Client: What surface of 7,8-dihydroneopterin aldolase, from Actinomycetota, does this minibinder cover?

Consultant: A patch of strands, loops and a little helix, where arginines lie among prolines and other nonpolar residues. Every structure and outcome here is computed, and none comes from a binding measurement.

Client: The target sequence is MRAPPKQALLAGHRTMPDRIELRGLRVLAYCGALPEEQVRRQPFSIDADIEADLSPAGSTDDLARTVDYGALCGQIAAVANDQRFALMERFATVVAEELLRDERIDGVTISVTKCRPPVPEDLGSSGVRIQRRRT

The binder starts as MSEEEWEELLGEYIEDLVERAREGDKQAFKQAYLEVKFVFKYAGIDPKELPPEIALNKLLYDPEFKKAFTKVYSKALSQ

Predicted structure:
Amino acid sequence: MRAPPKQALLAGHRTMPDRIELRGLRVLAYCGALPEEQVRRQPFSIDADIEADLSPAGSTDDLARTVDYGALCGQIAAVANDQRFALMERFATVVAEELLRDERIDGVTISVTKCRPPVPEDLGSSGVRIQRRRT
Amino acid sequence: MSEEEWEELLGEYIEDLVERAREGDKQAFKQAYLEVKFVFKYAGIDPKELPPEIALNKLLYDPEFKKAFTKVYSKALSQ
């Protein structure tokens, strides 16, 4: 006879992971399915939640022990500047994959917003939000 | 990025759009018209007071209008 697993006793006990939050990173990028979107940059806004253990930096006040948000911004901007995308889903996926190359990052949530969608309707914006985790 | 740096990038976007439209790029012309309507909505401009077709022509060919337009456009995107 087996004792009840600890998992049943710990069910529902979890904490929200620590994260770095980037909001409103502004870039011009080639992204969209229309031919003109492949040859003319347009404004995008990018949000990112970057899951990482923040306690080493928090305990020490040591910049070497945090994931540098300035470097994260630079990596995201480089993706926007260095590639063209048909889909915002692909743009967001490439950003996520690039950020996850850093082993300290456990997961990311990336939002890519096309600020001025080229449609005749009165649409405020168009965007995608994806989540990717280290496996 | 500062608001001034964002305004400068948006100025590059508007300039490129205007240049392409002036050179006969029909899709750039259509997008410039959409941007005029976006600015009109933000600024509360009545189309009967300034027809958007006239504003588009000014955006393409009047440098002072383009400069003012870009400032309003930048504010509109900054929410």
């Amino acid at each position: 006879m087996r004792a009840p697993p600890k998992q049943a006793l710990l069910a529902g006990h979890r904490t929200m992971p620590d994260r770095i939050e980037l909001r409103g990173l502004r870039v011009l990028a080639y992204c969209g399915a229309l031919p003109e979107e492949q040859v003319r940059r347009q404004p995008f806004s990018i949000d990112a939640d970057i899951e990482a253990d923040l306690s080493p930096a928090g305990s020490t006040d040591d910049l070497a022990r945090t994931v540098d948000y300035g470097a994260l911004c630079g990596q995201i901007a480089a993706v926007a500047n260095d590639q063209r995308f048909a889909l915002m889903e692909r743009f967001a996926t490439v950003v996520a994959e690039e950020l996850l190359r850093d082993e300290r990052i456990d997961g990311v949530t990336i939002s890519v917003t096309k600020c001025r969608p080229p449609v005749p309707e009165d649409l405020g914006s168009s965007g995608v939000r994806i989540q990717r985790r280290r496996t | 990025m500062s608001e001034e740096e964002w305004e400068e990038l948006l100025g590059e976007y508007i300039e490129d759009l205007v240049e392409r439209a002036r050179e006969g790029d029909k899709q750039a012309f259509k997008q410039a018209y959409l941007e005029v309507k976006f600015v009109f909505k933000y600024a509360g401009i009545d189309p009967k007071e300034l027809p958007p077709e006239i504003a588009l022509n000014k955006l393409l060919y009047d440098p002072e209008f383009k400069k003012a337009f870009t400032k309003v456009y930048s504010k509109a995107l900054s929410q």

Mutated residues are always the binder's, and their partners the target's. First come E3W, K41H and Y73Q. Glu3 forms a salt bridge with Arg26, Lys41 another with Asp122, and Tyr73 grazes Pro43 and Arg116. What do these do to binding?

Consultant: They impair predicted binding. No reliable pose emerges, perhaps because both salt bridges lose their charged binder partner.

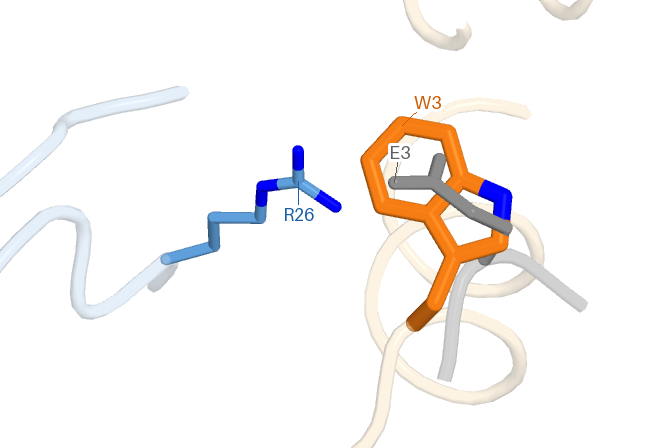
E3W near target Arg26, overlaid on the earlier pose, with the old side chain gray, the new orange and target residues blue. The close-ups each come from a single predicted structure, whose polar contacts are dashed; the text follows the consensus of the predictions, so the two can differ.

Client: How does E3L, K41M and Y73S, replacing those same residues, fare against the working design?

Consultant: Far worse in the prediction, with placement uncertain. Again, neither charge pair can form, though Tyr73 may also matter.

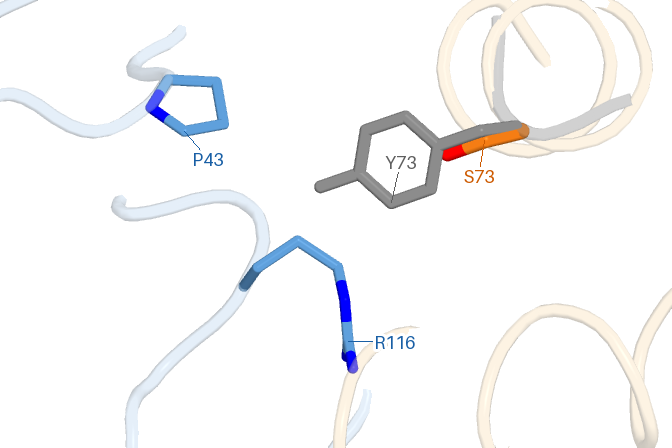
Y73S near target Pro43 and Arg116, overlaid on the earlier pose.

Client: In helix 2, Gln27 rests against Glu36, and Glu35 bridges to Arg116. What's the effect of Q27L with E35L?

Consultant: Strongly negative, as modelled, with no dependable pose. Leucines probably suit these charged neighbors poorly.

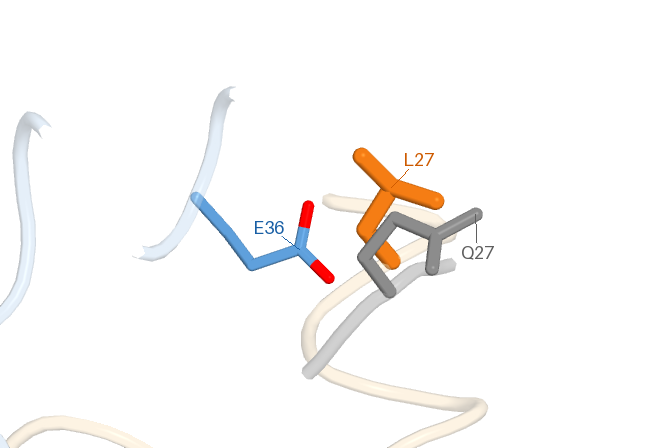
Q27L near target Glu36.

Client: Leu17 touches Arg40, Glu35 pairs with Arg116, and Leu77 contacts Pro43 and Arg116. Are L17I, E35G and L77Q an improvement?

Consultant: No, a predicted regression, and the pose is unresolved. Glycine removes the salt bridge and may loosen the helix.

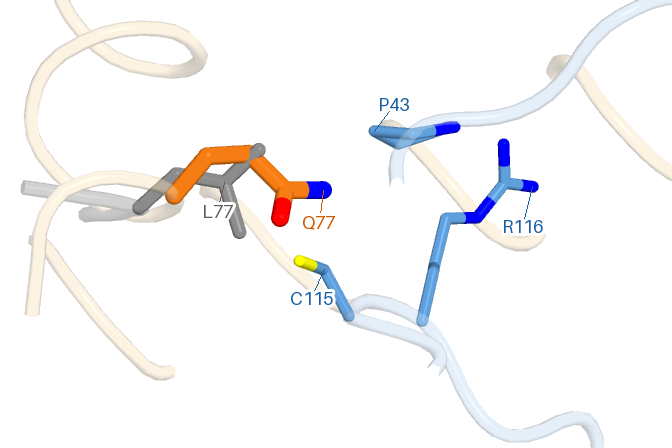
L77Q near target Pro43, Cys115 and Arg116.

Client: Glu35 and Phe38 both lie against Arg116. Is E35Q with F38E an upgrade or a downgrade?

Consultant: A predicted downgrade, without a trustworthy pose. Moving the acid along the helix apparently cannot replace the original pairing of acid and ring.

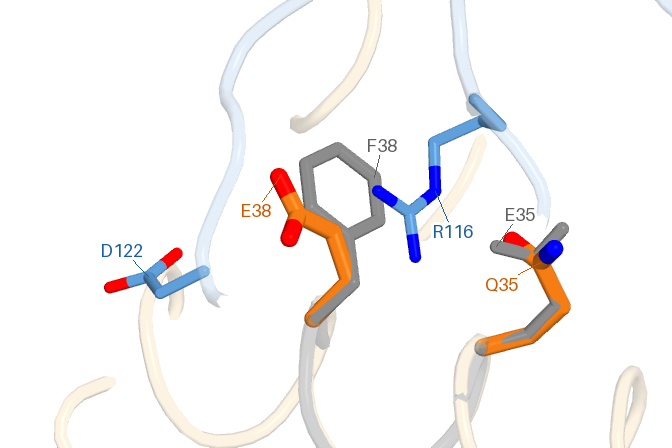
E35Q and F38E near target Arg116 and Asp122, overlaid on the earlier pose.

Client: Gln27 meets Glu36, and Gln31 meets Arg40 and Pro118. Leu34 touches Pro118 and Val119, with a backbone hydrogen bond to Arg116. What do Q27E, Q31E and L34I do?

Consultant: They sharply impair predicted binding, leaving the pose in doubt. Glu27 may repel Glu36, and isoleucine's branching may fit poorly.

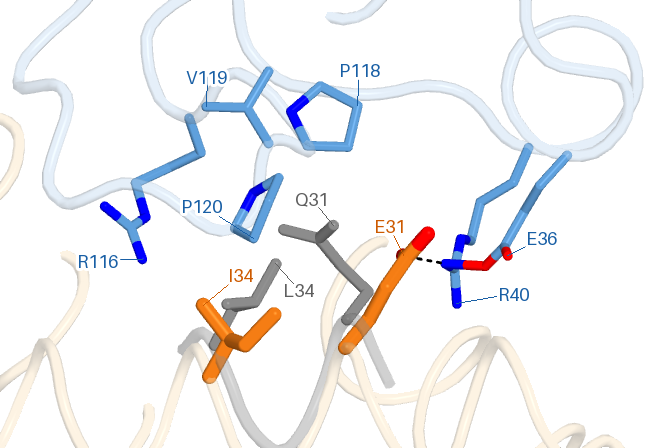
Q31E and L34I near target Glu36, Arg40, Arg116, Pro118, Val119 and Pro120.

Client: Arg20 hydrogen-bonds to Val39's backbone, and Leu34 sits against Pro118 and Val119. How does R20W with L34N fare?

Consultant: Far better in the prediction, so this becomes the working design. Trp20 lies against Val39 and Arg40, Asn34 only brushes Arg116, and binder Gln27 and Gln31 gain hydrogen bonds to Arg40. Replacing a positive charge beside Arg40 with a broad ring plausibly helps, though the two mutations aren't separated.

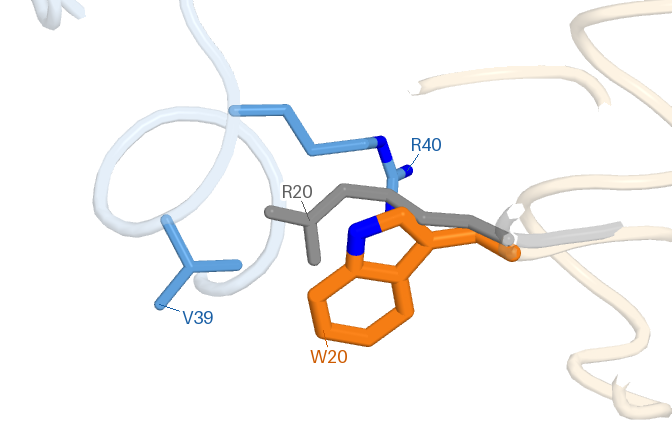
R20W near target Val39 and Arg40.

Client: Leu10 grazes Leu28 and Pro43, Tyr13 covers Leu28 and Arg41 through Pro43, and Phe38 touches Arg116. What's the effect of L10M, Y13F and F38Y?

Consultant: Strongly negative, as computed, with no settled pose. These are conservative swaps, and the contacts don't explain the loss.

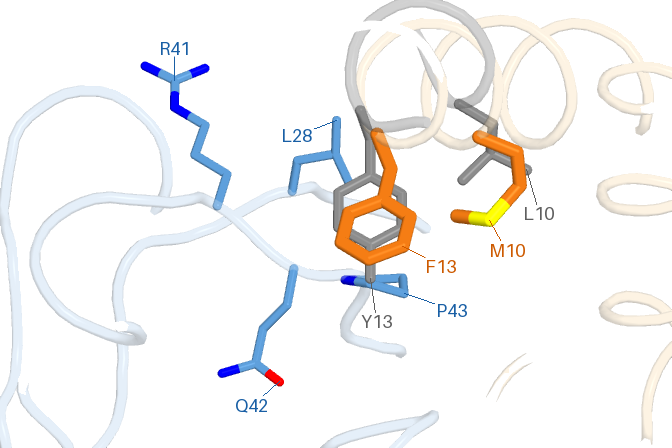
Y13F and L10M near target Leu28, Arg41, Gln42 and Pro43, overlaid on the earlier pose.

Client: Trp6 spans Arg26, Val27, Leu28 and Pro43, while Trp20 covers Val39 and Arg40. Is W6F with W20R an improvement?

Consultant: No, a large predicted regression. Phe6 misses Pro43, and Arg20 brings like charge near Arg40, which loses its hydrogen bond with binder Gln31. Both reduced coverage and repulsion could contribute.

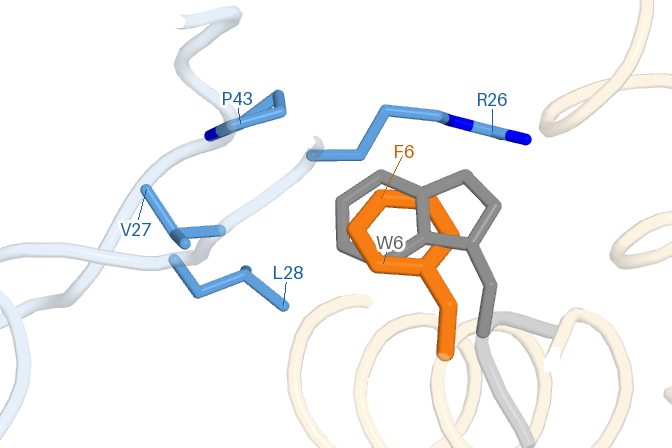
W6F near target Arg26, Val27, Leu28 and Pro43.

Client: Met1 skims Arg26, Leu9 skims Leu28, and Glu35 pairs with Arg116. Upgrade or downgrade for M1D, L9V and E35Y?

Consultant: A steep predicted downgrade, with no reliable placement. Losing the acid facing Arg116 is again a suspect.

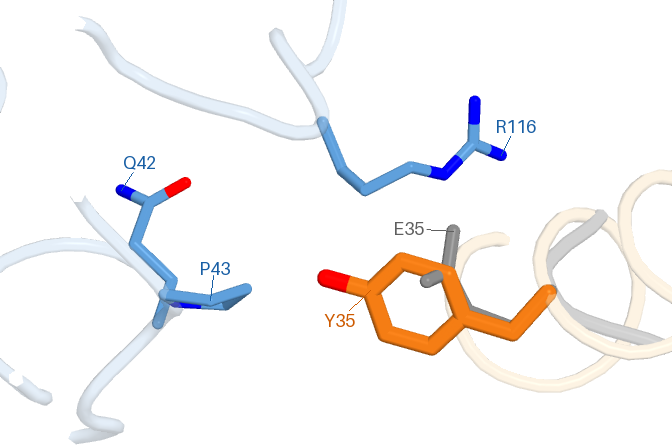
E35Y near target Gln42, Pro43 and Arg116, overlaid on the earlier pose.

Client: Trp6 covers the strand patch, Gln27 touches Glu36, and both Gln27 and Gln31 hydrogen-bond to Arg40. What do W6F, Q27E and Q31E do?

Consultant: They impair predicted binding. Glu31 and binder Asp25 gain salt bridges to Arg40, but Phe6 loses Leu28 and Pro43, and Glu27 sits near the like-charged Glu36. Those costs seem to outweigh the gains.

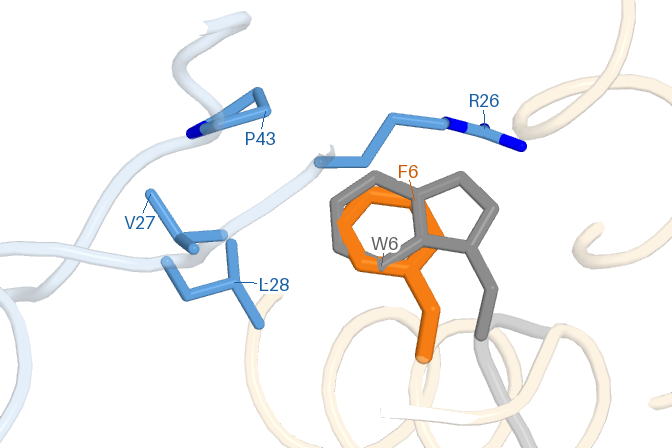
W6F near target Arg26, Val27, Leu28 and Pro43.

Client: How does W6F fare with Q31M, which replaces that hydrogen-bonding partner of Arg40?

Consultant: Far worse in the model, and the pose is uncertain. A smaller ring and a missing polar contact may both hurt.

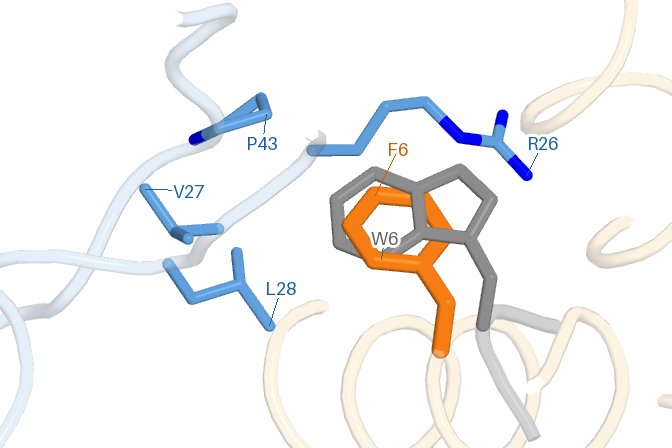
W6F beside target Arg26, Val27, Leu28 and Pro43.

Client: Met1 grazes Arg26, Asn34 grazes Arg116, and Tyr73 grazes Pro43 and Arg116. What's the effect of M1A, N34M and Y73L?

Consultant: Positive, as predicted, and all three carry forward. Met34 settles against Pro118 and Val119, while Ala1 and Leu73 make no lasting contact. Binder Leu9, Leu10 and Asp16 gain contacts as Trp6 and Tyr13 shed some. Methionine's flexible, nonpolar chain probably suits that loop, but its share isn't isolated.

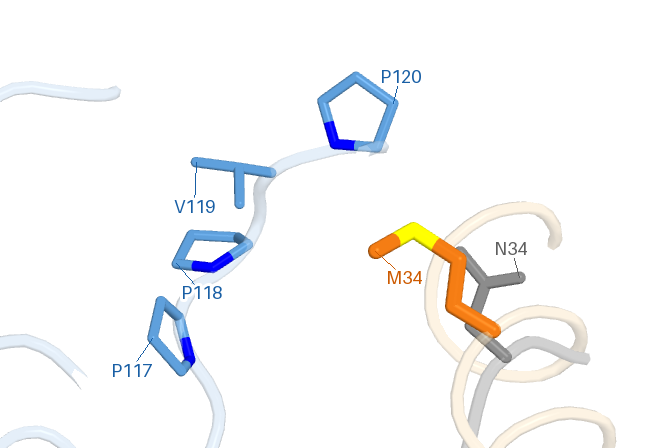
N34M near target Pro117, Pro118, Val119 and Pro120.

Client: Glu12 bridges to Arg41, and Lys66 has no stable target contact. Is E12I with K66F an improvement?

Consultant: No; predicted binding is about the same, so neither is kept. Ile12 touches Leu28, and Phe66 remains out of contact. Nonpolar packing may offset the lost salt bridge.

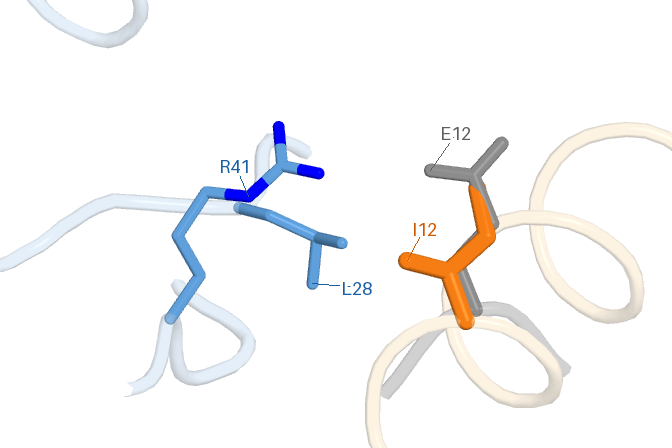
E12I near target Leu28 and Arg41.

Client: Leu10 touches Pro43, the loop residue Asp25 pairs with Arg40, and Phe38 meets Arg116. Upgrade or downgrade for L10M, D25N and F38I?

Consultant: A large predicted downgrade. Met10 and Ile38 keep those partners, but Asn25 only brushes Arg40. The missing charge may be responsible, as may losing a flat ring against arginine.

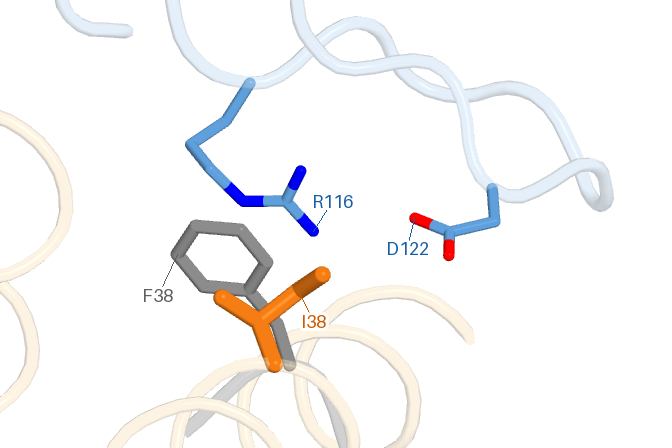
F38I near target Arg116 and Asp122.

Client: Glu12 pairs with Arg41, while Gln27 touches Glu36 and hydrogen-bonds to Arg40. What do E12D and Q27L do?

Consultant: They impair predicted binding. The shorter Asp12 just skims Leu28 and Arg41, and Leu27 keeps Glu36 but loses the hydrogen bond. Since Glu12 was replaceable earlier, Gln27 looks the likelier loss.

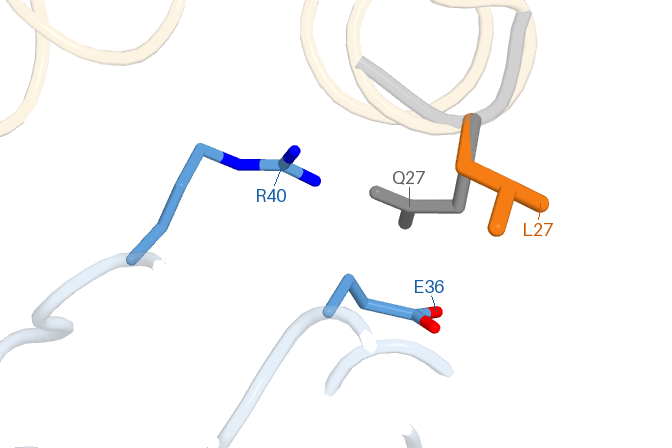
Q27L near target Glu36 and Arg40.

Client: Leu9 lies against Arg26 and Leu28, Trp20 against Val39 and Arg40, and Met34 against Pro118 and Val119. How do L9E, W20R and M34D fare?

Consultant: Far worse in the prediction, with no convincing pose. Each puts a charge against partly or wholly nonpolar surface, which is probably costly.

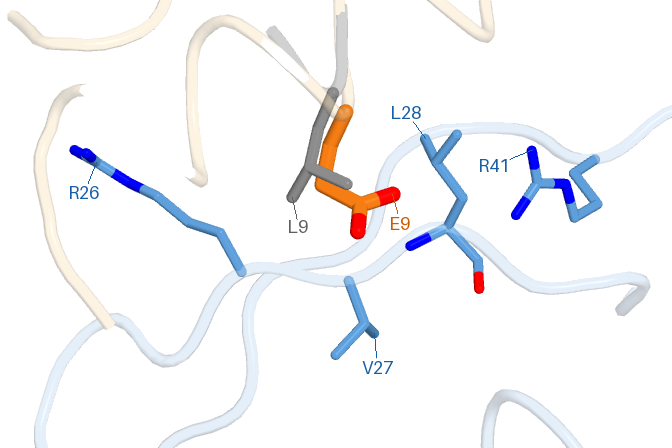
L9E near target Arg26, Val27, Leu28 and Arg41, overlaid on the earlier pose.

Client: Leu17 grazes Arg40, and Asp25 bridges to it. What's the effect of L17M with D25S?

Consultant: Strongly negative, as modelled. Met17 still only grazes Arg40, and Ser25 has no lasting contact. Binder Trp6 and Leu77 gain contacts, while Leu10 loses Pro43 and Met34 loses Val119. The vanished salt bridge is the likeliest cause.

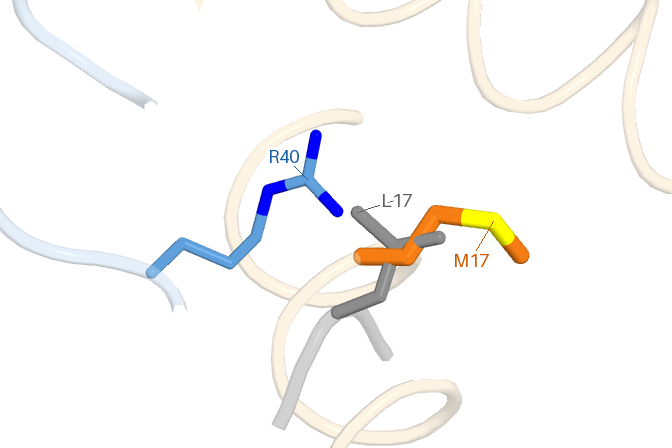
L17M near target Arg40.

Client: Which design is best overall?

Consultant: The one carrying M1A, R20W, L34M and Y73L, predicted to be far better than the start, with a confidently modelled interface.

Its sequence is ASEEEWEELLGEYIEDLVEWAREGDKQAFKQAYMEVKFVFKYAGIDPKELPPEIALNKLLYDPEFKKAFTKVLSKALSQ

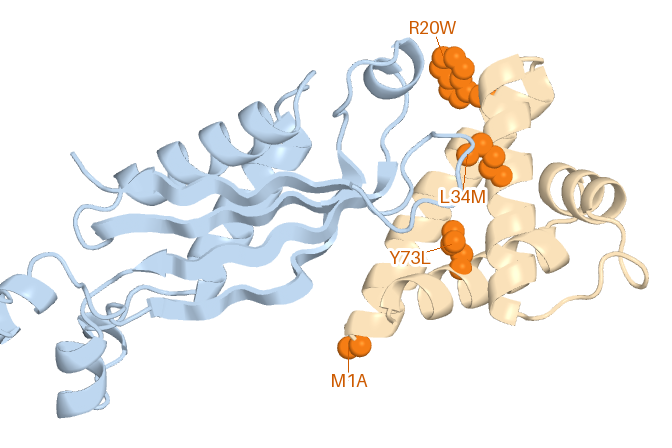
The final complex, with the target pale blue, the binder pale orange and side chains differing from the start as orange spheres.

Client: What does this target want from a binder?

Consultant: Mutations came in groups, so single positions are inferences. The predictions favor giving the target's arginines both a ring and an acid: Trp20 and Asp25 at Arg40, supported by polar Gln27, and Phe38 and Glu35 at Arg116, alongside Leu77.

They also favor large or nonpolar side chains, Trp6, Leu9, Leu10 and Tyr13, over the target's Arg26, Leu28 and Pro43. Gln31 and Met34 cover its loop around Pro118, and Lys41 pairs with its Asp122. Position 12 appears to accept glutamate or isoleucine.

They argue against shrinking Trp6, removing the acids at 25 and 35, or placing like charges beside the target's Arg40 and Glu36.